The starting design was a 73-residue minibinder that laid two helices and their connecting loop across the β-strands of its target, a cupin type-2 domain-containing protein from Micromonosporaceae.

Target sequence: MRIMTYPVEQGRDITDFGSSGVKFCPLTRIGRGGVAVMHVAAGGEIGRHPATVDQLFVVVAGRGSVCGHDGVWEPIATGKAAFWAAGEEHTTRADEPLVAVVIEVSQETVANHPAS

Starting design: EEEEEESEREAVAQALAIIANFLMKYTDDLDEEDFIEIFREAAEVLKEVLGISDEQVNILEALFKFEFLAKRN

Predicted complex (target, then binder):
């Protein structure tokens, strides 16, 4: 039995990559997969960085904008998701308090792209 | 019957479908147990954030488990 908690007040503040207003709730890793929760305060930003592995960013509350490699911002909201391939630089901005479920999958071996 | 409840149900079902379809791209990298556990983990977050019922999640889990197994074969 696992008891897991995802409240924003339990999350770890993230300031990497120039991020602001971001809380990260610990990731559960299951084989080559991983699950985490991200909270981004209104007006907050997950700063630009490369995806370590293939990543799905599923918005489950709030709204904002995302961009990937091409730098083109697209709106995202509850019920939508962004996919970023391993190595793809990406950025997220929240217009309203945003909560996302992050799903990650490593290919072949864990952390096939171990670099940041 | 309110539009709010149906919209929330649709959002959850859509999020879980998106997650399941993403995971199905990795049938060579994930075995059945990994798929189910990742799906359940994501579903638990969605239940906590969106306040949906266990029954709805269980139905979707069963459906996507079946689709995952079919795609592997």
């Amino acid at each position: 039995m696992r008891i897991m908690t995802y409240p924003v007040e339990q999350g770890r503040d993230i300031t990497d990559f120039g991020s602001s207003g971001v809380k990260f709730c610990p990731l559960t890793r299951i084989g080559r997969g991983g699950v985490a929760v991200m909270h981004v305060a209104a007006g907050g930003e997950i700063g630009r960085h490369p995806a370590t592995v293939d990543q799905l960013f599923v918005v489950v509350a709030g709204r904002g904008s995302v961009c990937g490699h091409d730098g083109v911002w697209e709106p995202i909201a509850t019920g939508k998701a962004a996919f970023w391939a391993a190595g793809e630089e990406h950025t997220t901005r929240a217009d309203e308090p945003l909560v996302a479920v992050v799903i990650e999958v490593s290919q072949e071996t864990v952390a096939n792209h171990p670099a940041s | 019957e309110e539009e709010e409840e149906e919209s929330e149900r649709e959002a959850v079902a859509q999020a879980l479908a998106i997650i399941a379809n993403f995971l199905m791209k990795y049938t060579d990298d994930l075995d059945e147990e990994d798929f189910i556990e990742i799906f359940r983990e994501a579903a638990e977050v969605l239940k906590e954030v969106l306040g949906i019922s266990d029954e709805q999640v269980n139905i979707l889990e069963a459906l996507f488990k079946f689709e995952f197994l079919a795609k592997r074969n």

The binder's first helix set Ile18, Ile19 and Phe22 on a hydrophobic patch around target Leu56, Val58, Phe83 and Ile103. Its loop reached target Arg32, Asp54 and Val105, and its second helix ran from target Ile30 past Val35 to Tyr6 and Val60. Every structure and binding effect described here was computed, and none was measured.

The first design made two replacements in the binder, I19M and E41L. Ile19 had rested on target Val58 and Ile103, while Glu41 had hydrogen-bonded to target Tyr6 and touched Thr28 and Val35. Predicted binding was impaired. Met19 kept the same partners, but Leu41 traded target Tyr6 and Val35 for Met4. Leucine may have fitted poorly there, or flexible methionine may have packed less well than isoleucine.

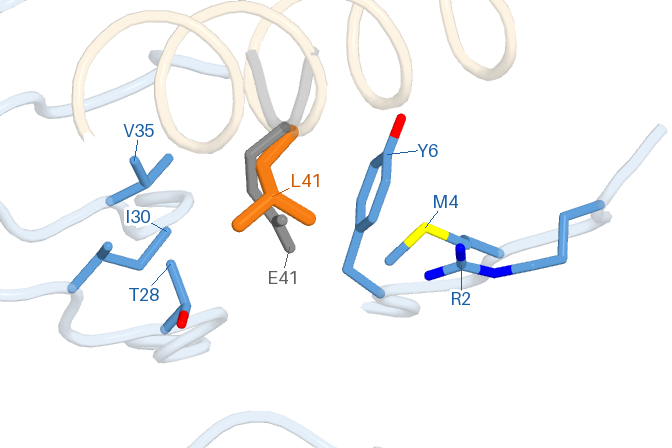
E41L beside target Met4, Tyr6, Thr28 and Val35, with the old side chain in gray, the new one in orange and target residues in blue. The close-ups each come from a single predicted structure, whose polar contacts are dashed; a bond that most other predictions lack is treated as absent in the text.

A15S and I19L both altered the first helix, where Ala15 had grazed target Val58 and Ile19 had sat against Val58 and Ile103. The pair was classed as affinity-reducing in the prediction. Ser15 made only glancing contacts, and Leu19 lost target Val58. Leucine has the same atoms as isoleucine but branches farther from the backbone, which may have left it unable to cover both residues.

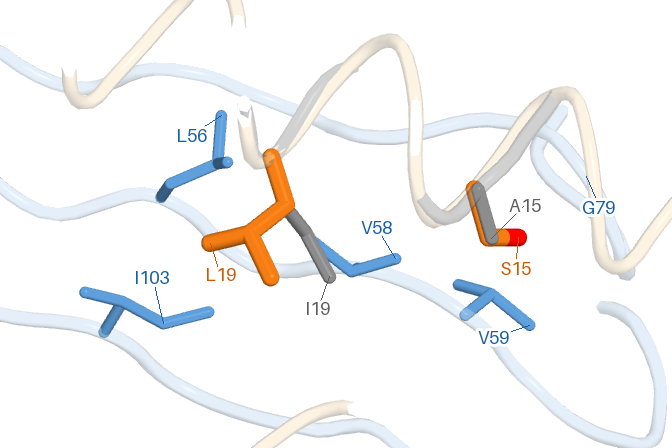
I19L and A15S near target Val58, Gly79 and Ile103.

I38L and E41A came next. Ile38 had touched target Ile30, Val35 and Ile103, and Glu41 had reached Tyr6, Thr28 and Val35. With these replacements, the binder was predicted to hold the target more firmly, and this became the working design. Leu38 left target Ile103 and settled against Gly33 and Gly34, keeping Ile30 and Val35, while Ala41 touched just Val35. Glycines expose the backbone for close packing, and alanine removed a charge from a largely nonpolar spot. Either could have helped, and the Glu41 hydrogen bond was evidently dispensable.

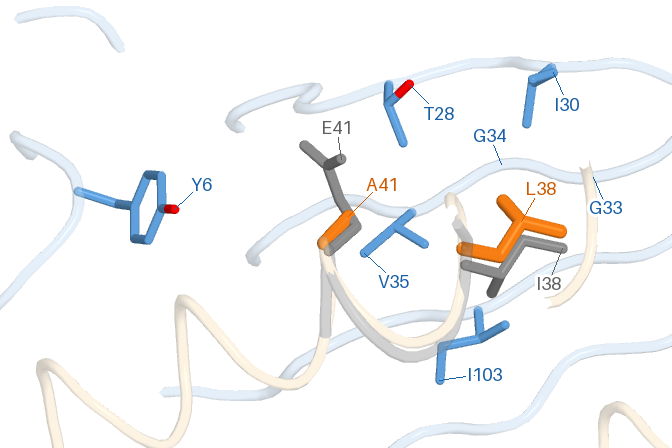
I38L and E41A with target Ile30, Gly33, Gly34, Val35 and Ile103.

A11E and V49Q replaced an alanine that had skimmed target Gly79 and a valine that had leaned on target Val60. Modelled binding was improved, and both were carried forward. Glu11 made fuller contact with target Gly79, and Gln49 kept Val60 while adding a hydrogen bond to Tyr6. Glutamine plausibly suited this spot because its carbon stem could pack while its amide reached the tyrosine.

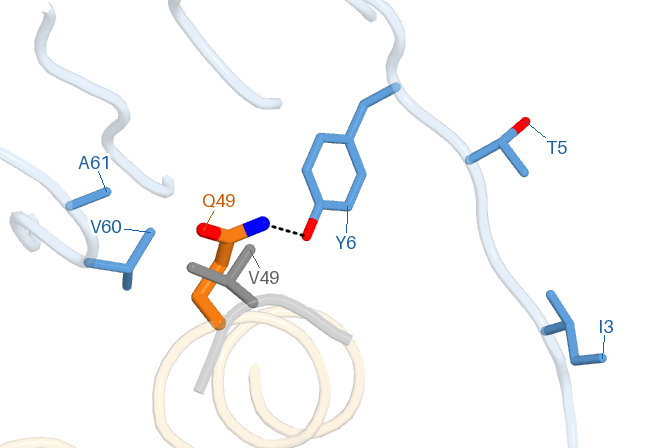
V49Q next to target Tyr6 and Val60.

The following design combined E48D and Q56R. Glu48 had lain against target Tyr6, and Gln56, in the third helix, had made no lasting contact. The prediction classed the pair as affinity-enhancing, and both joined the working design. Asp48 now hydrogen-bonded to target Tyr6, perhaps because the shorter side chain placed its carboxylate better. Arg56 stayed off the target, though it could have acted indirectly. A close approach of like charges, binder Asp29 and target Glu108, also disappeared.

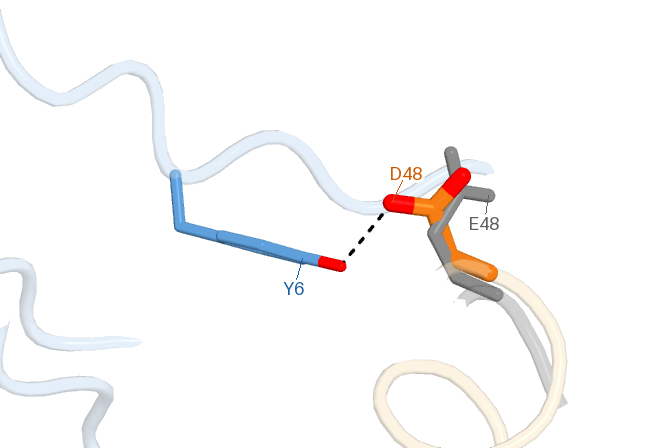
E48D beside target Tyr6.

Y26K and E44Q followed. Tyr26 had hydrogen-bonded to target Asp54 and lain against Val105 and Gln107, and Glu44 had touched target Met4. The modelled binder held the target less firmly. Lys26 formed a salt bridge with target Asp54 but lost Gln107, Gln44 let go of Met4, and binder Asp29 and Leu50 lost their packing on target Arg32 and Thr78. The salt bridge apparently could not repay the lost packing.

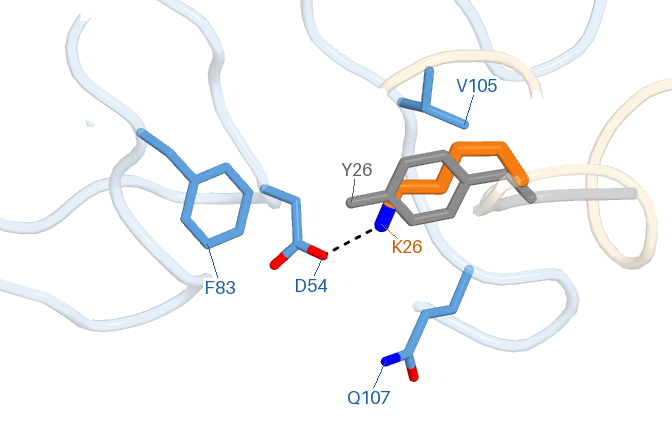
Y26K with target Asp54, Val105 and Gln107.

A15N and F64L changed an alanine at the fringe of target Val58 and a third-helix phenylalanine with no regular target partner. Computed binding was impaired. Asn15 touched target Gly79 and Leu64 remained clear of the target, while binder Phe22, Asp29 and Leu50 each shed a contact. The local contacts did not explain the result. Asparagine is a poor helix former, and Phe64 may have supported the binder's own fold.

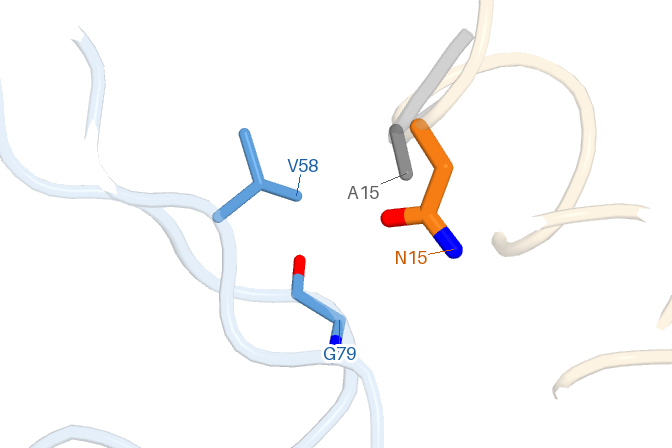
A15N near target Val58 and Gly79.

Y26K was then paired with L30V. Tyr26 had spanned target Asp54, Val105 and Gln107, and Leu30 had also rested on Val105. This design was predicted to be strongly affinity-reducing. Lys26 again gained the salt bridge and lost target Gln107, while Val30 still reached Val105. The drop exceeded that of the earlier Lys26 design, suggesting that trimming both side chains over target Val105 left it poorly covered.

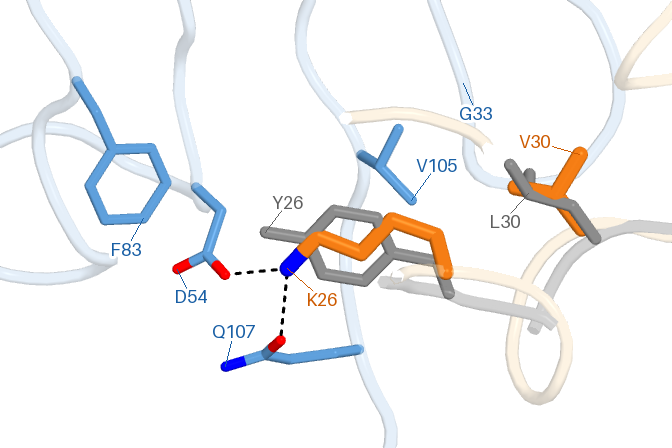
Y26K and L30V around target Asp54, Val105 and Gln107.

L38N and A42E altered the middle of the second helix. Leu38 had fitted against target Ile30, Gly33, Gly34 and Val35, and Ala42 against Ile103. The binder was expected to hold the target far less firmly, and it could not be placed with confidence, so no new contacts could be read. An amide and a carboxylate would probably be costly to bury on this nonpolar surface.

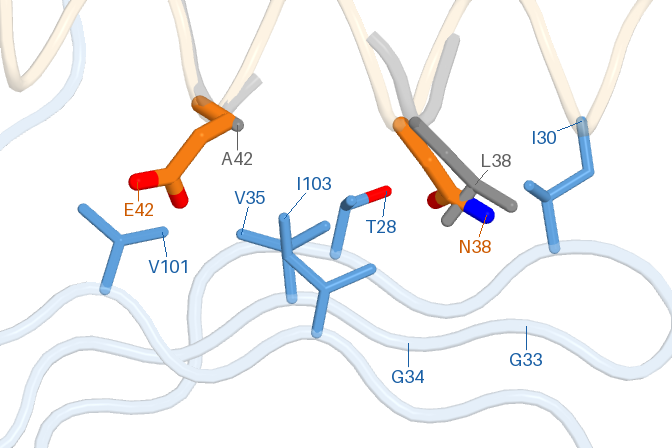
L38N and A42E, laid onto the earlier design's pose, near target Ile30, Val35 and Ile103.

E44D and Q49K replaced the glutamate on target Met4 and the glutamine that had hydrogen-bonded to target Tyr6. Predicted binding was impaired. Asp44 still touched target Met4, and Lys49 still lay against Tyr6 and Val60, but the hydrogen bond was gone, as was binder Leu50's contact with target Thr78. Lysine probably could not reproduce the amide's pairing with the tyrosine, though the shorter Asp44 may have contributed.

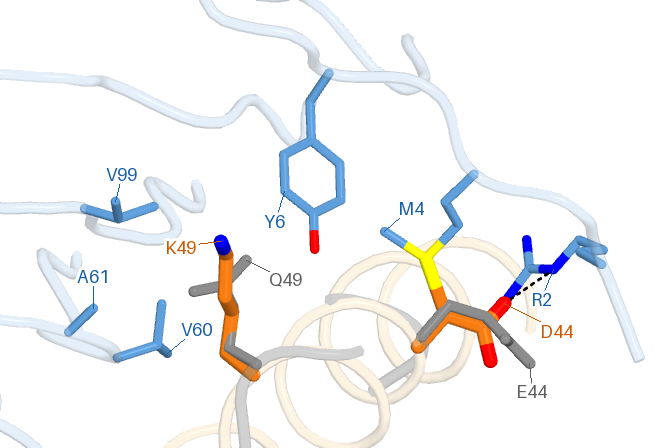
Q49K and E44D with target Met4, Tyr6 and Val60.

E44R and V45L changed two neighbours. Glu44 had touched target Met4, and Val45 had nestled among target Tyr6, Val37 and Val101. The prediction marked the pair as strongly affinity-reducing. Arg44 lost target Met4, and Leu45 added Leu27. Farther along, binder Glu37 lost a salt bridge to target Arg2 and a hydrogen bond to Thr28, both present in the working design, and binder Leu38 left target Val35. The larger leucine may have levered the helix out of position.

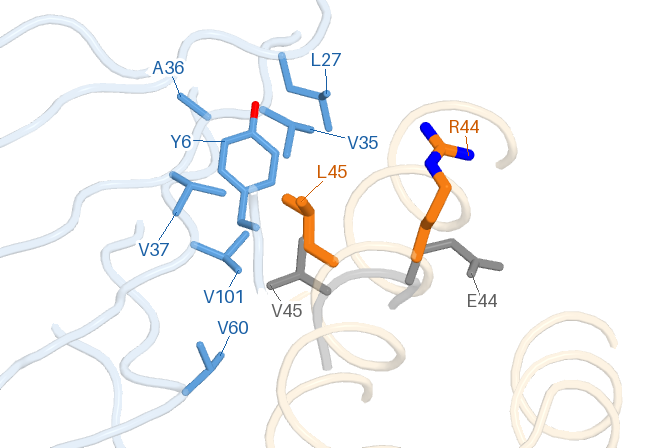
V45L and E44R near target Tyr6, Leu27, Val37 and Val101.

In the design with F22Y and A41L, the outgoing Phe22 had touched target Asp54, Gln55, Leu56, Phe83, Ile103 and Val105, and Ala41 had touched Met4 and Val35. The binder's computed hold on the target was much weaker. Tyr22 hydrogen-bonded to the backbone of target Asp54 and Ile103, and Leu41 added Leu27 and Thr28, but binder Glu37 and Leu38 suffered the same losses as in the previous design. Extra bulk at either site may have kept the helices from seating fully.

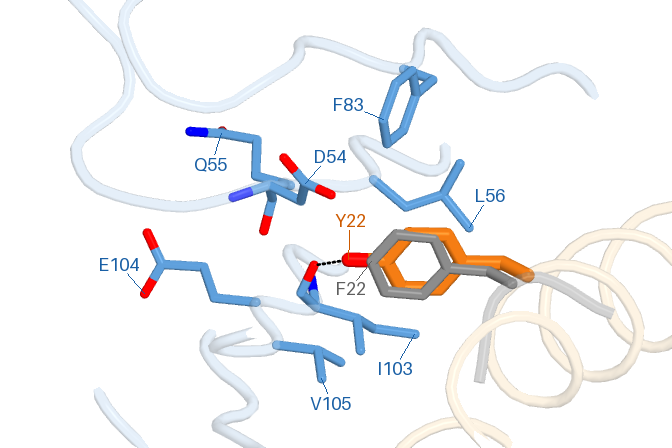
F22Y among target Asp54, Leu56, Phe83, Ile103 and Val105.

F22D and D34H replaced that same phenylalanine and an aspartate that had rested on target Ile30. Predicted binding was severely impaired, and no reliable arrangement of the complex emerged. Swapping a large ring for a small charged group would leave the hydrophobic patch unfilled, which seems the likelier cause, although His34 was not tested alone.

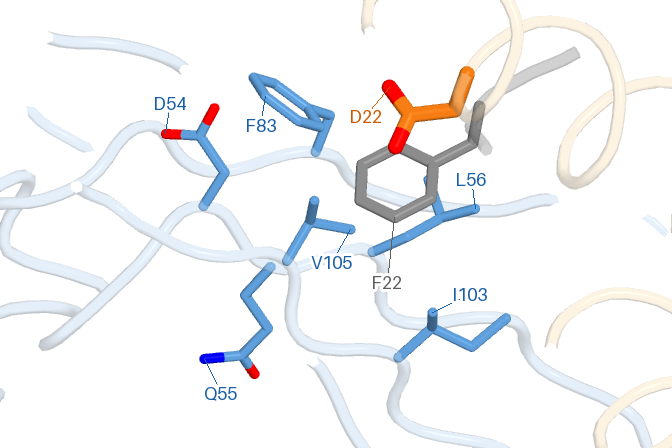
F22D with target Leu56, Phe83, Ile103 and Val105.

I19N and Y26R removed the isoleucine on target Val58 and Ile103 and the tyrosine on target Asp54, Val105 and Gln107. The computed verdict was strongly affinity-reducing, and the binder's position was too uncertain to assign contacts. Arginine could in principle pair with target Asp54, but asparagine would be a poor partner for two aliphatic side chains.

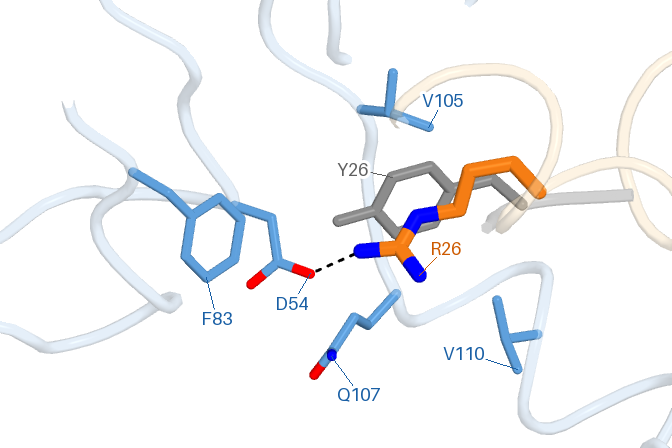
Y26R near target Asp54, Val105 and Gln107.

V45I and L50P changed the valine among target Tyr6, Val37 and Val101 and the leucine on target Thr78. The binder was predicted to grip far less firmly. Ile45 added target Leu27, and its backbone hydrogen-bonded to Tyr6, but Pro50 lost Thr78. Binder Glu37 again lost its polar links, and Ala41 left target Met4. Proline probably distorted the end of the helix, and isoleucine may have crowded its site as leucine seemed to.

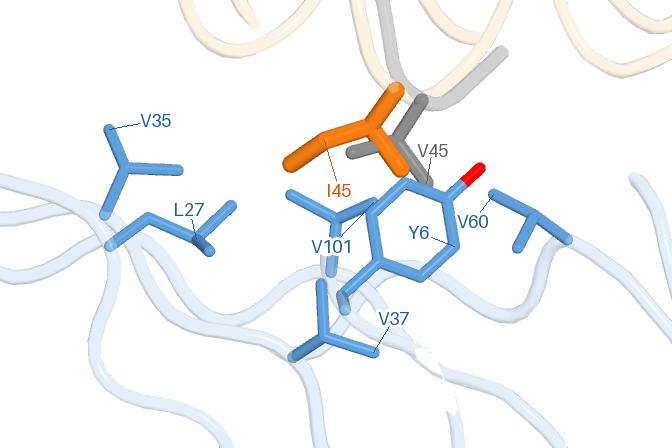
V45I with target Tyr6, Leu27, Val37 and Val101.

F22Y was also combined with L50K, replacing the ring on the hydrophobic patch and the leucine on target Thr78. Modelled binding was greatly impaired. Tyr22 made its backbone hydrogen bonds again, Lys50 only brushed target Val60 and Thr78, and binder Ile18 and Ala42 lost target Leu56 and Ile103. Both Tyr22 designs fared badly, hinting that the hydroxyl cost more in fit or desolvation than it earned.

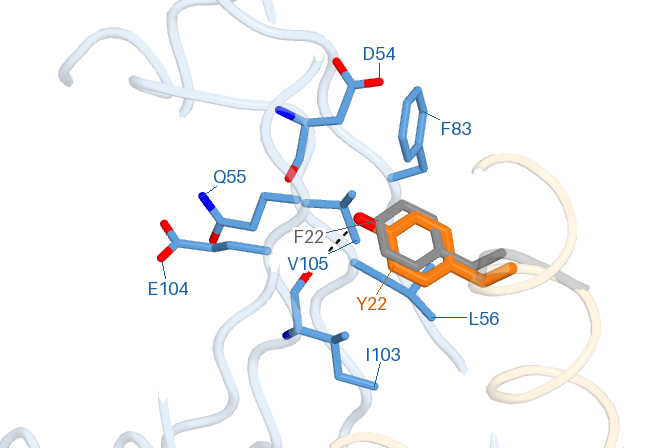
F22Y beside target Asp54, Leu56, Phe83 and Ile103.

E11H and D29N came next. Glu11 by now only skirted target Thr78 and Gly79, while Asp29 had touched target Arg32 and Gln107 and hydrogen-bonded to the backbone of Glu108. The pair was computed to be affinity-reducing. His11 stayed just as peripheral, but Asn29 kept only target Arg32. A neutral amide is a weaker hydrogen-bond acceptor than a carboxylate, which may have loosened the loop.

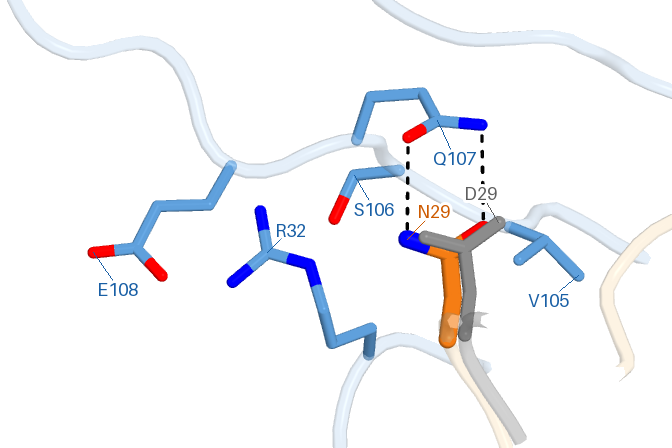
D29N with target Arg32, Gln107 and Glu108.

Y26F and Q49I replaced residues that had hydrogen-bonded to target Asp54 and Tyr6, respectively. In the prediction, the binder held the target far less firmly. Phe26 kept the ring's packing without the hydrogen bond, and Ile49 touched only target Val60. Binder Glu37, Ala42 and Leu50 each lost a contact too. Nonpolar packing apparently could not stand in for these polar links, though their separate worth was unresolved.

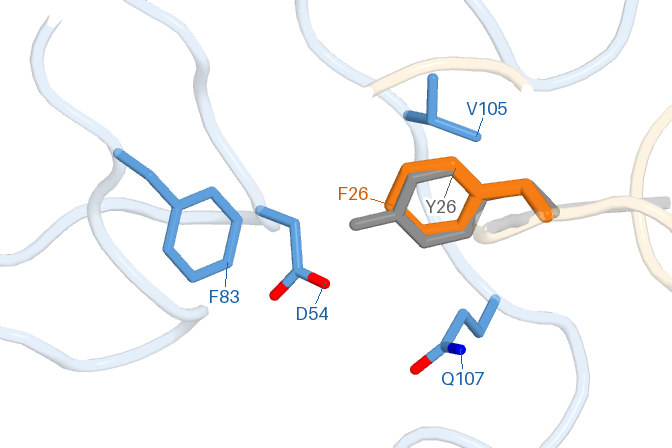
Y26F near target Asp54, Val105 and Gln107.

The best design overall was the one completed by E48D and Q56R, which also carried A11E, I38L, E41A and V49Q. It was predicted to bind far better than the start, with a confidently modelled interface.

Final design: EEEEEESEREEVAQALAIIANFLMKYTDDLDEEDFIELFRAAAEVLKDQLGISDERVNILEALFKFEFLAKRN

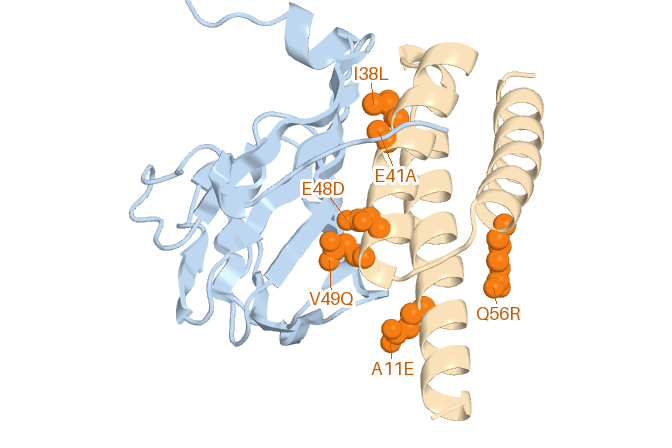
The whole final complex, with the target in pale blue, the binder in pale orange and side chains that differ from the start as orange spheres.

Because replacements came in pairs, the lessons for single positions are inferences. The predictions favored a hydrophobic centre, with binder Phe22 on target Leu56, Phe83, Ile103 and Val105, Ile19 on target Val58 and Ile103, and Leu38 against target Ile30 and the neighbouring glycines. Where the second helix lay close to the target, they favored small side chains: alanine at binder positions 41 and 42, and valine at 45.

Around that centre, they favored polar groups able to pack and hydrogen-bond at once. Binder Asp48 and Gln49 met target Tyr6, binder Tyr26 met target Asp54, binder Asp29 met the backbone of target Glu108, and binder Glu37 met target Arg2 and Thr28. Leucines at binder positions 30 and 50 covered target Val105 and Thr78.

The changes to avoid, by these predictions, were polar or charged groups at binder positions 19, 22, 38 and 42, added bulk at 41 and 45, proline at 50, and giving up the tyrosine at 26 or the glutamine at 49. Several designs gained a salt bridge or hydrogen bond and still lost predicted affinity, so a new contact seemed worthwhile only when the rest of the interface stayed seated.